The target is a ChrR-like cupin domain-containing protein from unclassified Candidatus Rokubacteria, possibly just one domain of it. The site spans several of its strands and neighboring loops.

Target sequence: MTDTPPSLFVDVAGRPWQERRPGIHWKVLWEEGDRRAVLMRYAPGAAIPRHRHLGDEQIFVLEGSVTDDTGTCTRGNYARRPPGCVHAVVSPGGALVLAIMTGGTEPVETVARDARHR

The binder is a 124-residue nanobody, starting as: QVQLQESGGGLVQAGGSLRLSCAASGRISGLLIMGWFRQAPGKEREFVAAINVKDGSTYDADSVKGRFAISRDNAKNTVYLQMNSLKPEDTAVYYCAALDLRVPFDENNPYNYWGQGTQVTVSS

Modelled complex:
Amino acid sequence: MTDTPPSLFVDVAGRPWQERRPGIHWKVLWEEGDRRAVLMRYAPGAAIPRHRHLGDEQIFVLEGSVTDDTGTCTRGNYARRPPGCVHAVVSPGGALVLAIMTGGTEPVETVARDARHR
Amino acid sequence: QVQLQESGGGLVQAGGSLRLSCAASGRISGLLIMGWFRQAPGKEREFVAAINVKDGSTYDADSVKGRFAISRDNAKNTVYLQMNSLKPEDTAVYYCAALDLRVPFDENNPYNYWGQGTQVTVSS
């Protein structure tokens, strides 16, 4: 008899919300190494500053919407951020999003660097 | 360097209507979201409505759904908040705000640009 990993069942309601950023909370559903699935909640107007994805991120919008400068993902729809994707994200009306991601993100310096530099 | 100029606030009786305007000027080509927030005395600032100025999608807070409508005049770079069936609890300072996702923003206050606010007072 080989030991195979069993299914993981998660009581999402029983998990506490943890603040990740102002107006953005999440619940970690599972995490293995650099991979994880999270349930993310955006308050209306919440945003994530410009960042680069180091791995793949897949999202499914359960409620509301999330928007970057190239498009909007609404309830019942899916978006993928491939490795190397650079964007900032806002949820003008708030959102509930399932996200599955590998690797992490890193901040990206914006053009706000000193104006006295050429 | 975006300036937001609000207008249209004032005193109105319950059940009445007002239309707020917010004109955007300056380097506005990167704006993605424009919207309205309000703050009543002793309360935290709360979201009212927003519009994606690129695709026209609108978002309304539950407390104003069916009574308020946000819209945009593309030619004038102006957003409007039509406020109908006003109630005393709508009394607040209303702020226009705008977001350009390519401009650095404070994660504690993600909207890059804010107007000065316009008072709306709903009397019985």

Numbering is sequential along each chain, rather than by an antibody scheme. All structures and binding outcomes here are computed estimates, and none has been measured. Each variant is made from, and compared with, the best design so far, called the reference.

## Positions 32 and 101

What does L32F/L101P do in the binder's CDR1 and CDR3 loops?

It comes out far behind in the prediction. In the reference, Leu32 rests on target Thr67, and Leu101 on target Asp68, Ala88 and Val90. The variant cannot be placed reliably. Proline may distort CDR3, or phenylalanine may crowd CDR1.

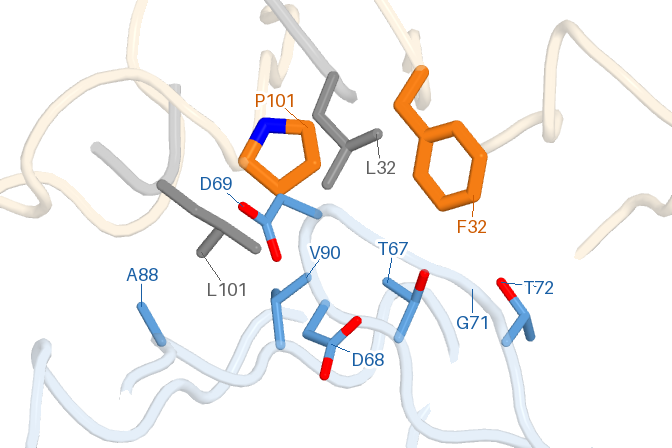
L32F/L101P near target Thr67, Asp68, Ala88 and Val90, with old side chains gray, new ones orange and target residues blue. In every panel, a dashed line is a polar contact in that particular model; the discussion ignores those that don't recur across predictions.

## Positions 101 and 105

How does L101M/F105Y fare in CDR3?

It underperforms in silico. Met101 keeps target Ala88 and Val90 but trades Asp68 for Val89. Phe105 lies against target Ala47, Ile48, Pro49 and Ala88, whereas Tyr105 meets Pro22, Gly23 and Ala46. The binder shifts, and its Glu107 loses a salt bridge to target Arg21. The added hydroxyl may suit the original nonpolar patch poorly, though methionine could also contribute.

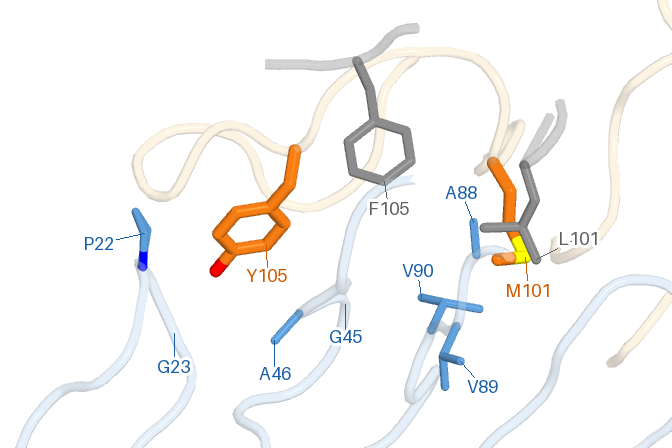
L101M/F105Y with target Pro22, Gly23, Ala46 and Ala88 to Val90.

## Positions 59 and 102

What follows from Y59S/R102N, in CDR2 and CDR3?

The pair is predicted to stabilize the complex and becomes the reference. Ser59 only grazes target Pro92 and Gly93, where tyrosine packs, and Asn102 replaces arginine's salt bridge to target Asp69 with a hydrogen bond. Elsewhere, binder Asn52 and Asp55 gain hydrogen bonds to target Thr72, and Leu101 reaches target Val89. Smaller side chains may let these other residues settle in, but neither swap can be credited alone.

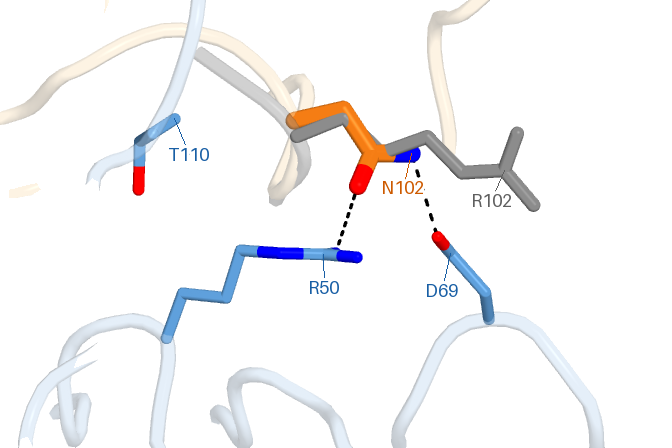
R102N with target Arg50, Asp69 and Thr110.

## Positions 99 and 104

What is the effect of L99I/P104A in CDR3?

The predicted effect is negative. Ile99 meets target Val90 as leucine does, but Ala104 only brushes target Thr110, on which proline rests. Binder Leu101 also loses target Val89, and binder Glu107 loses target Pro49. Removing proline's ring or moving the branch at 99 may alter the loop's shape.

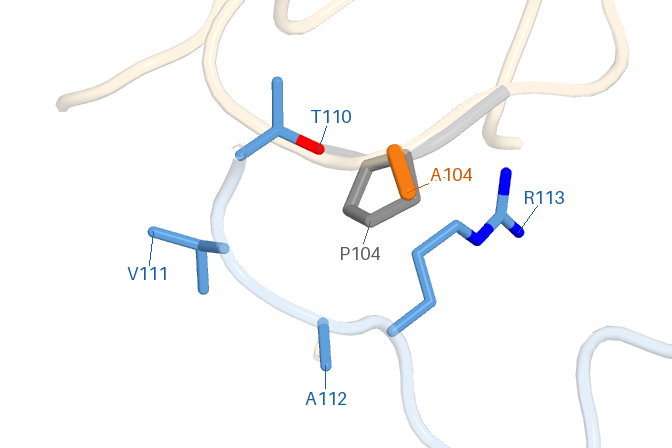
P104A with target Thr110 to Arg113.

## Positions 50 and 59

How does CDR2 respond to A50F/S59H?

The variant underperforms badly in silico, with no dependable binding arrangement. Ala50 and Ser59 both lightly touch target Pro92, with serine also near Ser65 and Gly93. There may be too little room for a pair of rings here.

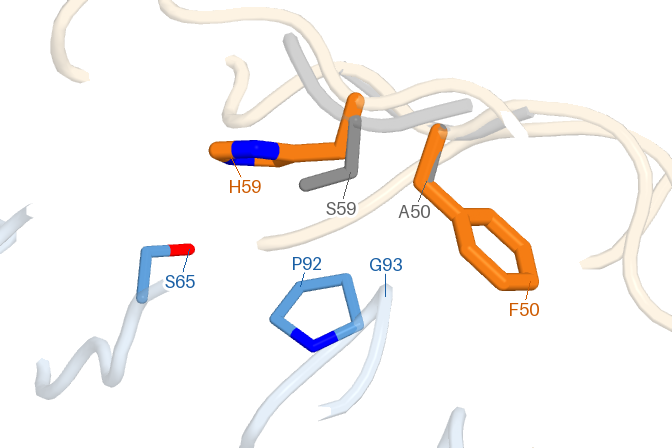
A50F/S59H laid onto the earlier design's pose, with target Ser65, Pro92 and Gly93.

## Positions 57 and 110

Where does S57N/P110I, in CDR2 and CDR3, land?

It comes out about level in the prediction, so the reference stays. Asn57 sits more fully against target Thr72 than serine does, and Ile110 adds target Gly45 and Val90 to proline's contact with Ala47. Losses may offset these gains: binder Leu101 leaves target Val89, and binder Asn102 no longer hydrogen-bonds to target Asp69.

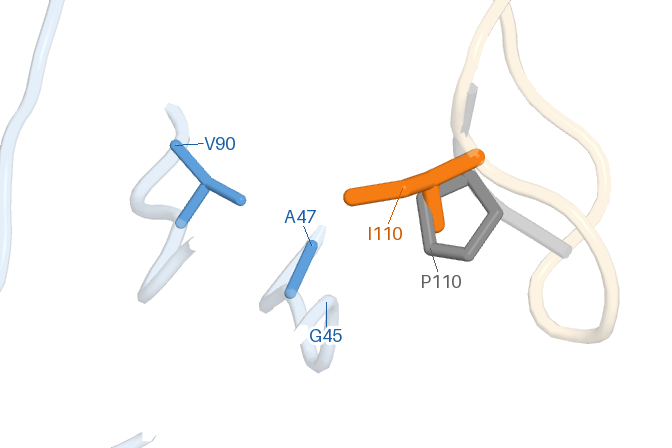
P110I with target Gly45, Ala47 and Val90.

## Positions 27 and 52

What about R27Y/N52D, in CDR1 and CDR2?

It is predicted to destabilize the complex greatly. Arg27 skims target Asp114, while Tyr27 finds no lasting partner. Asp52 keeps asparagine's hydrogen bond to target Thr72, but binder Asp55 loses its own. The nearby aspartates may repel each other, and losing arginine's charge could also matter.

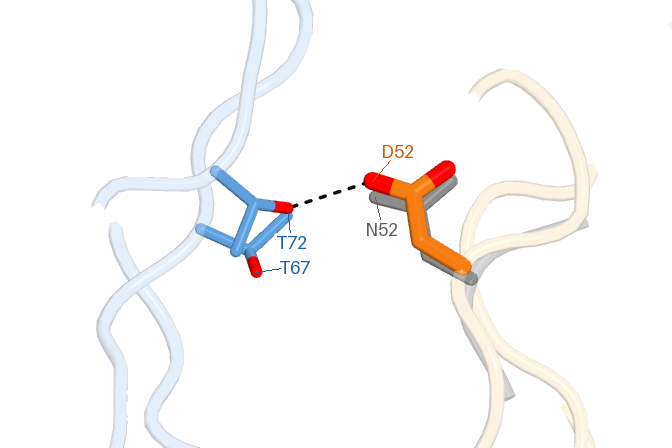
N52D with target Thr67 and Thr72.

## Position 104

What does P104V do by itself?

Its predicted effect is strongly negative. Proline's packing on target Thr110 gives way to glancing contact with Thr110, Val111 and Arg113. Binder Leu101 loses target Val89, and binder Asn102 its hydrogen bond to target Asp69. Valine is also nonpolar, so proline's backbone constraint probably matters, consistent with the earlier alanine variant.

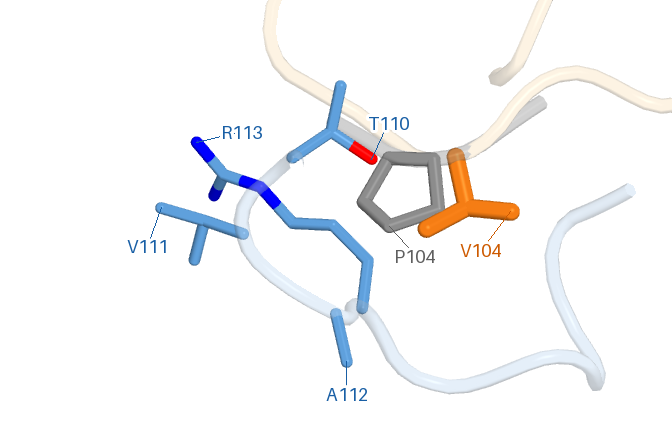
P104V with target Thr110 to Arg113.

## Positions 101 and 103

How does L101N/V103A in CDR3 compare?

It falls far behind in the prediction, and its placement is uncertain. Leu101 covers target Asp68, Ala88, Val89 and Val90, while Val103 just reaches target Thr110. Polar asparagine is plausibly a poor match for leucine's mostly hydrophobic patch, although the alanine's share is unknown.

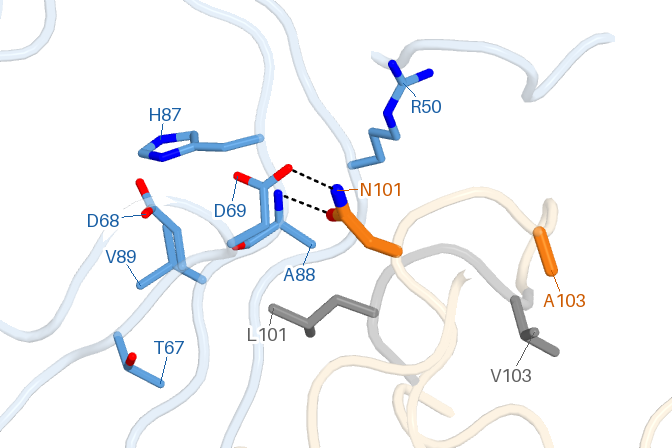
L101N/V103A with target Asp68, Ala88, Val89 and their neighbors.

## Positions 28 and 109

What happens with I28T/N109E, in CDR1 and CDR3?

This variant outperforms the reference in silico and replaces it. Neither position touches the target consistently, before or after, so the contacts do not explain the gain.

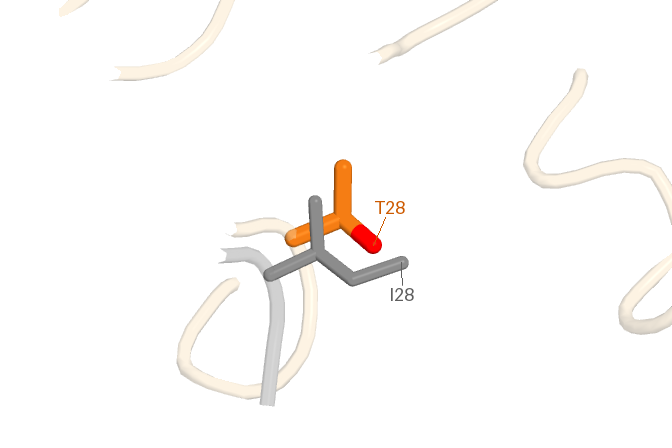
I28T, with no target residue near enough to draw.

## Position 112

What does N112Q change in CDR3?

It comes out ahead in the prediction and is carried forward. Neither asparagine nor the longer glutamine holds a target contact, and binder Asn102 loses a hydrogen bond to target Arg50. The contacts leave this result unexplained.

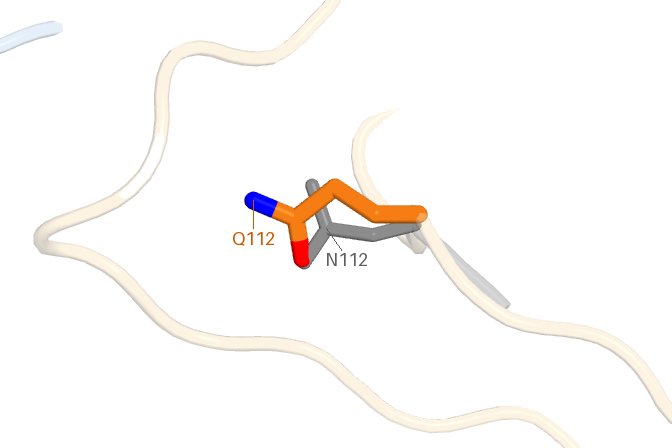
N112Q, with no target residue within drawing range.

## Position 33

How does I33F fare in CDR1?

It is predicted to destabilize the complex severely. Phe33 keeps isoleucine's contacts with target Val90 and Pro92 and adds Thr67, but binder Asn52 and Asp55 lose their hydrogen bonds to target Thr72. The bulkier ring may push CDR2 out of alignment.

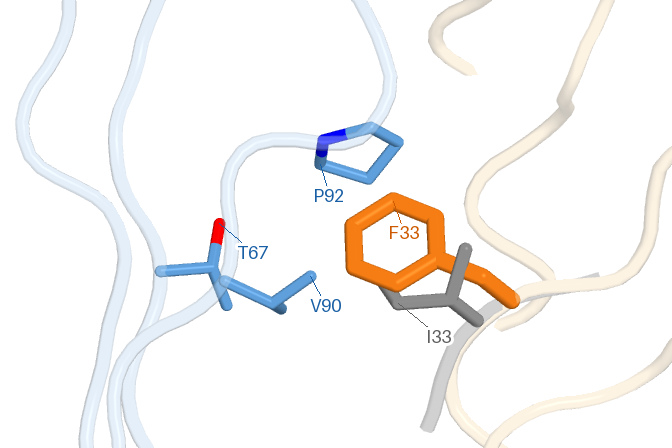
I33F with target Thr67, Val90 and Pro92.

## Positions 55 and 57

What comes of D55H/S57M in CDR2?

The pair underperforms in silico. His55 exchanges aspartate's hydrogen bond to target Thr72 for bonds to Thr67 and the backbone of Asp68 and Gly71. Met57 lies against target Gly71 and Thr72, where serine only grazes Thr72. The binder shifts and gains a salt bridge from its Asp62 to target Arg75, but its Phe47, Asn52 and Leu99 lose target Pro44, Thr72 and Val90, respectively. The new contacts apparently fail to repay those losses.

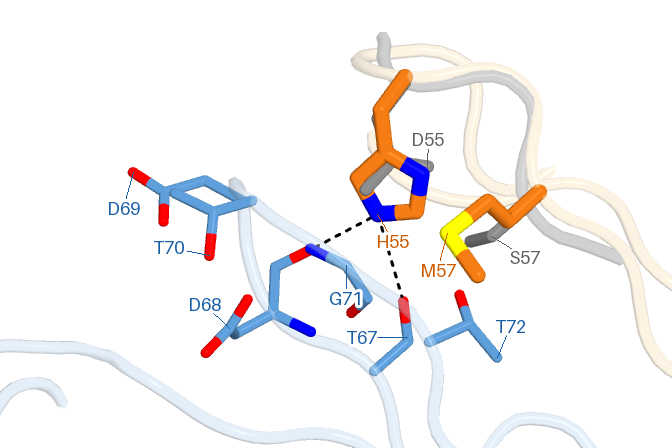
D55H/S57M with target Thr67 to Thr72, the old binder laid onto the new pose.

## Position 105

Where does F105G in CDR3 leave the design?

It ends up far behind in the prediction. Phenylalanine covers target Ala47, Ile48 and Pro49, while glycine makes no lasting contact. The binder moves, its Asn52 and Asp55 lose their bonds to target Thr72, and its Leu101 leaves target Asp68. The ring appears to anchor the whole arrangement.

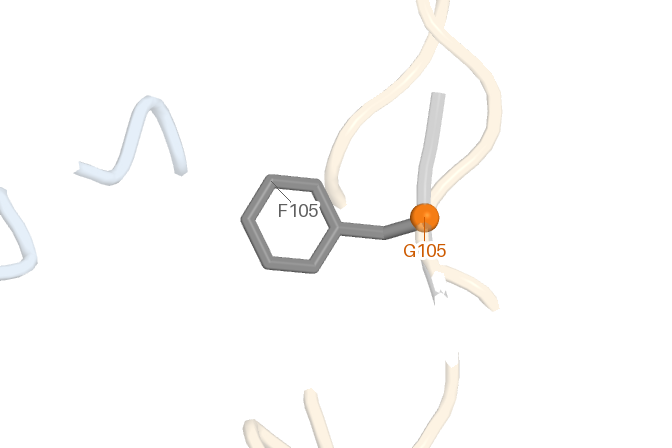
F105G, the old binder laid onto the new pose, with no target residue close enough to draw.

## Positions 55 and 59

What does D55W/S59E do in CDR2?

The predicted effect is negative. Trp55 leans on target Thr70 and Gly71 in place of aspartate's hydrogen bond to Thr72. Glu59 turns serine's light touch into hydrogen bonds with target Ser65 and the Gly93 backbone, while binder Ile33 loses target Val90. The lost interactions may be worth more than the new ones.

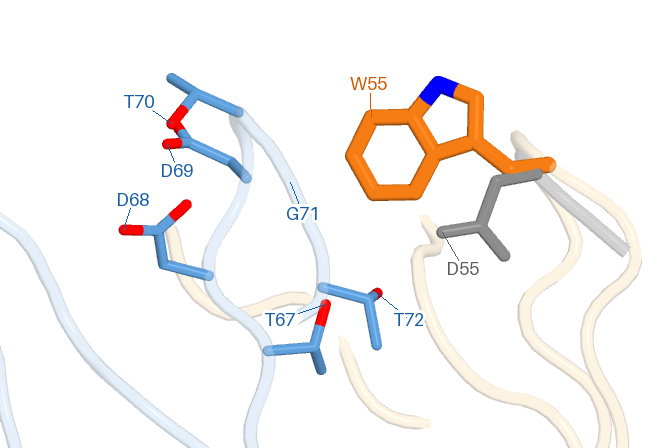
D55W with target Thr67 to Thr72.

## The resulting design

Which design is best overall?

It carries I28T/Y59S/R102N/N109E/N112Q and comes out far ahead of the start in the prediction, with a confidently modelled interface.

Final sequence: QVQLQESGGGLVQAGGSLRLSCAASGRTSGLLIMGWFRQAPGKEREFVAAINVKDGSTSDADSVKGRFAISRDNAKNTVYLQMNSLKPEDTAVYYCAALDLNVPFDENEPYQYWGQGTQVTVSS

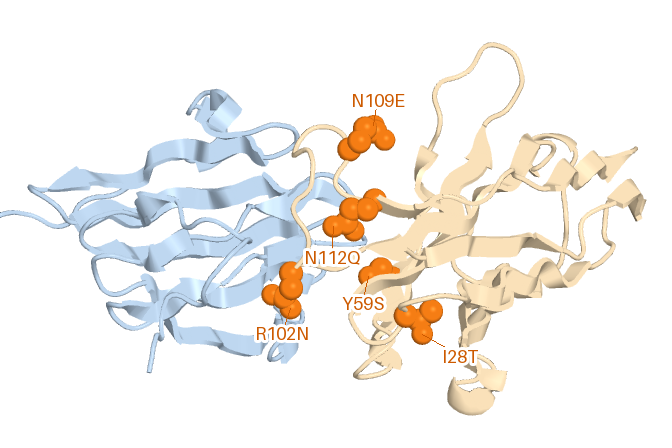
The final complex, with the target pale blue, the binder pale orange and side chains that differ from the start as orange spheres.

What does this target want from a binder?

The predictions favor a nonpolar CDR3 surface: Phe105 on target Ala47 to Pro49, Leu101 on target Ala88 to Val90, Leu99 on target Val90, and rigid Pro104 against target Thr110. Binder Leu32, Ile33 and framework Phe47 extend the packing to target Thr67, Pro92 and Pro44. The favored polar contacts are hydrogen bonds from binder Asn52 and Asp55 to target Thr72, and a salt bridge from binder Glu107 to target Arg21. A small residue at binder position 59 also seems to fit, though the evidence comes only from paired swaps.

In the binder, the predictions disfavor removing the ring at 105, replacing proline at 104 and putting phenylalanine at 33. Paired swaps also argue, less directly, against changing Leu101, Asn52 or Asp55. Extra contacts bring no predicted gain here when they cost the hydrogen bonds to target Thr72.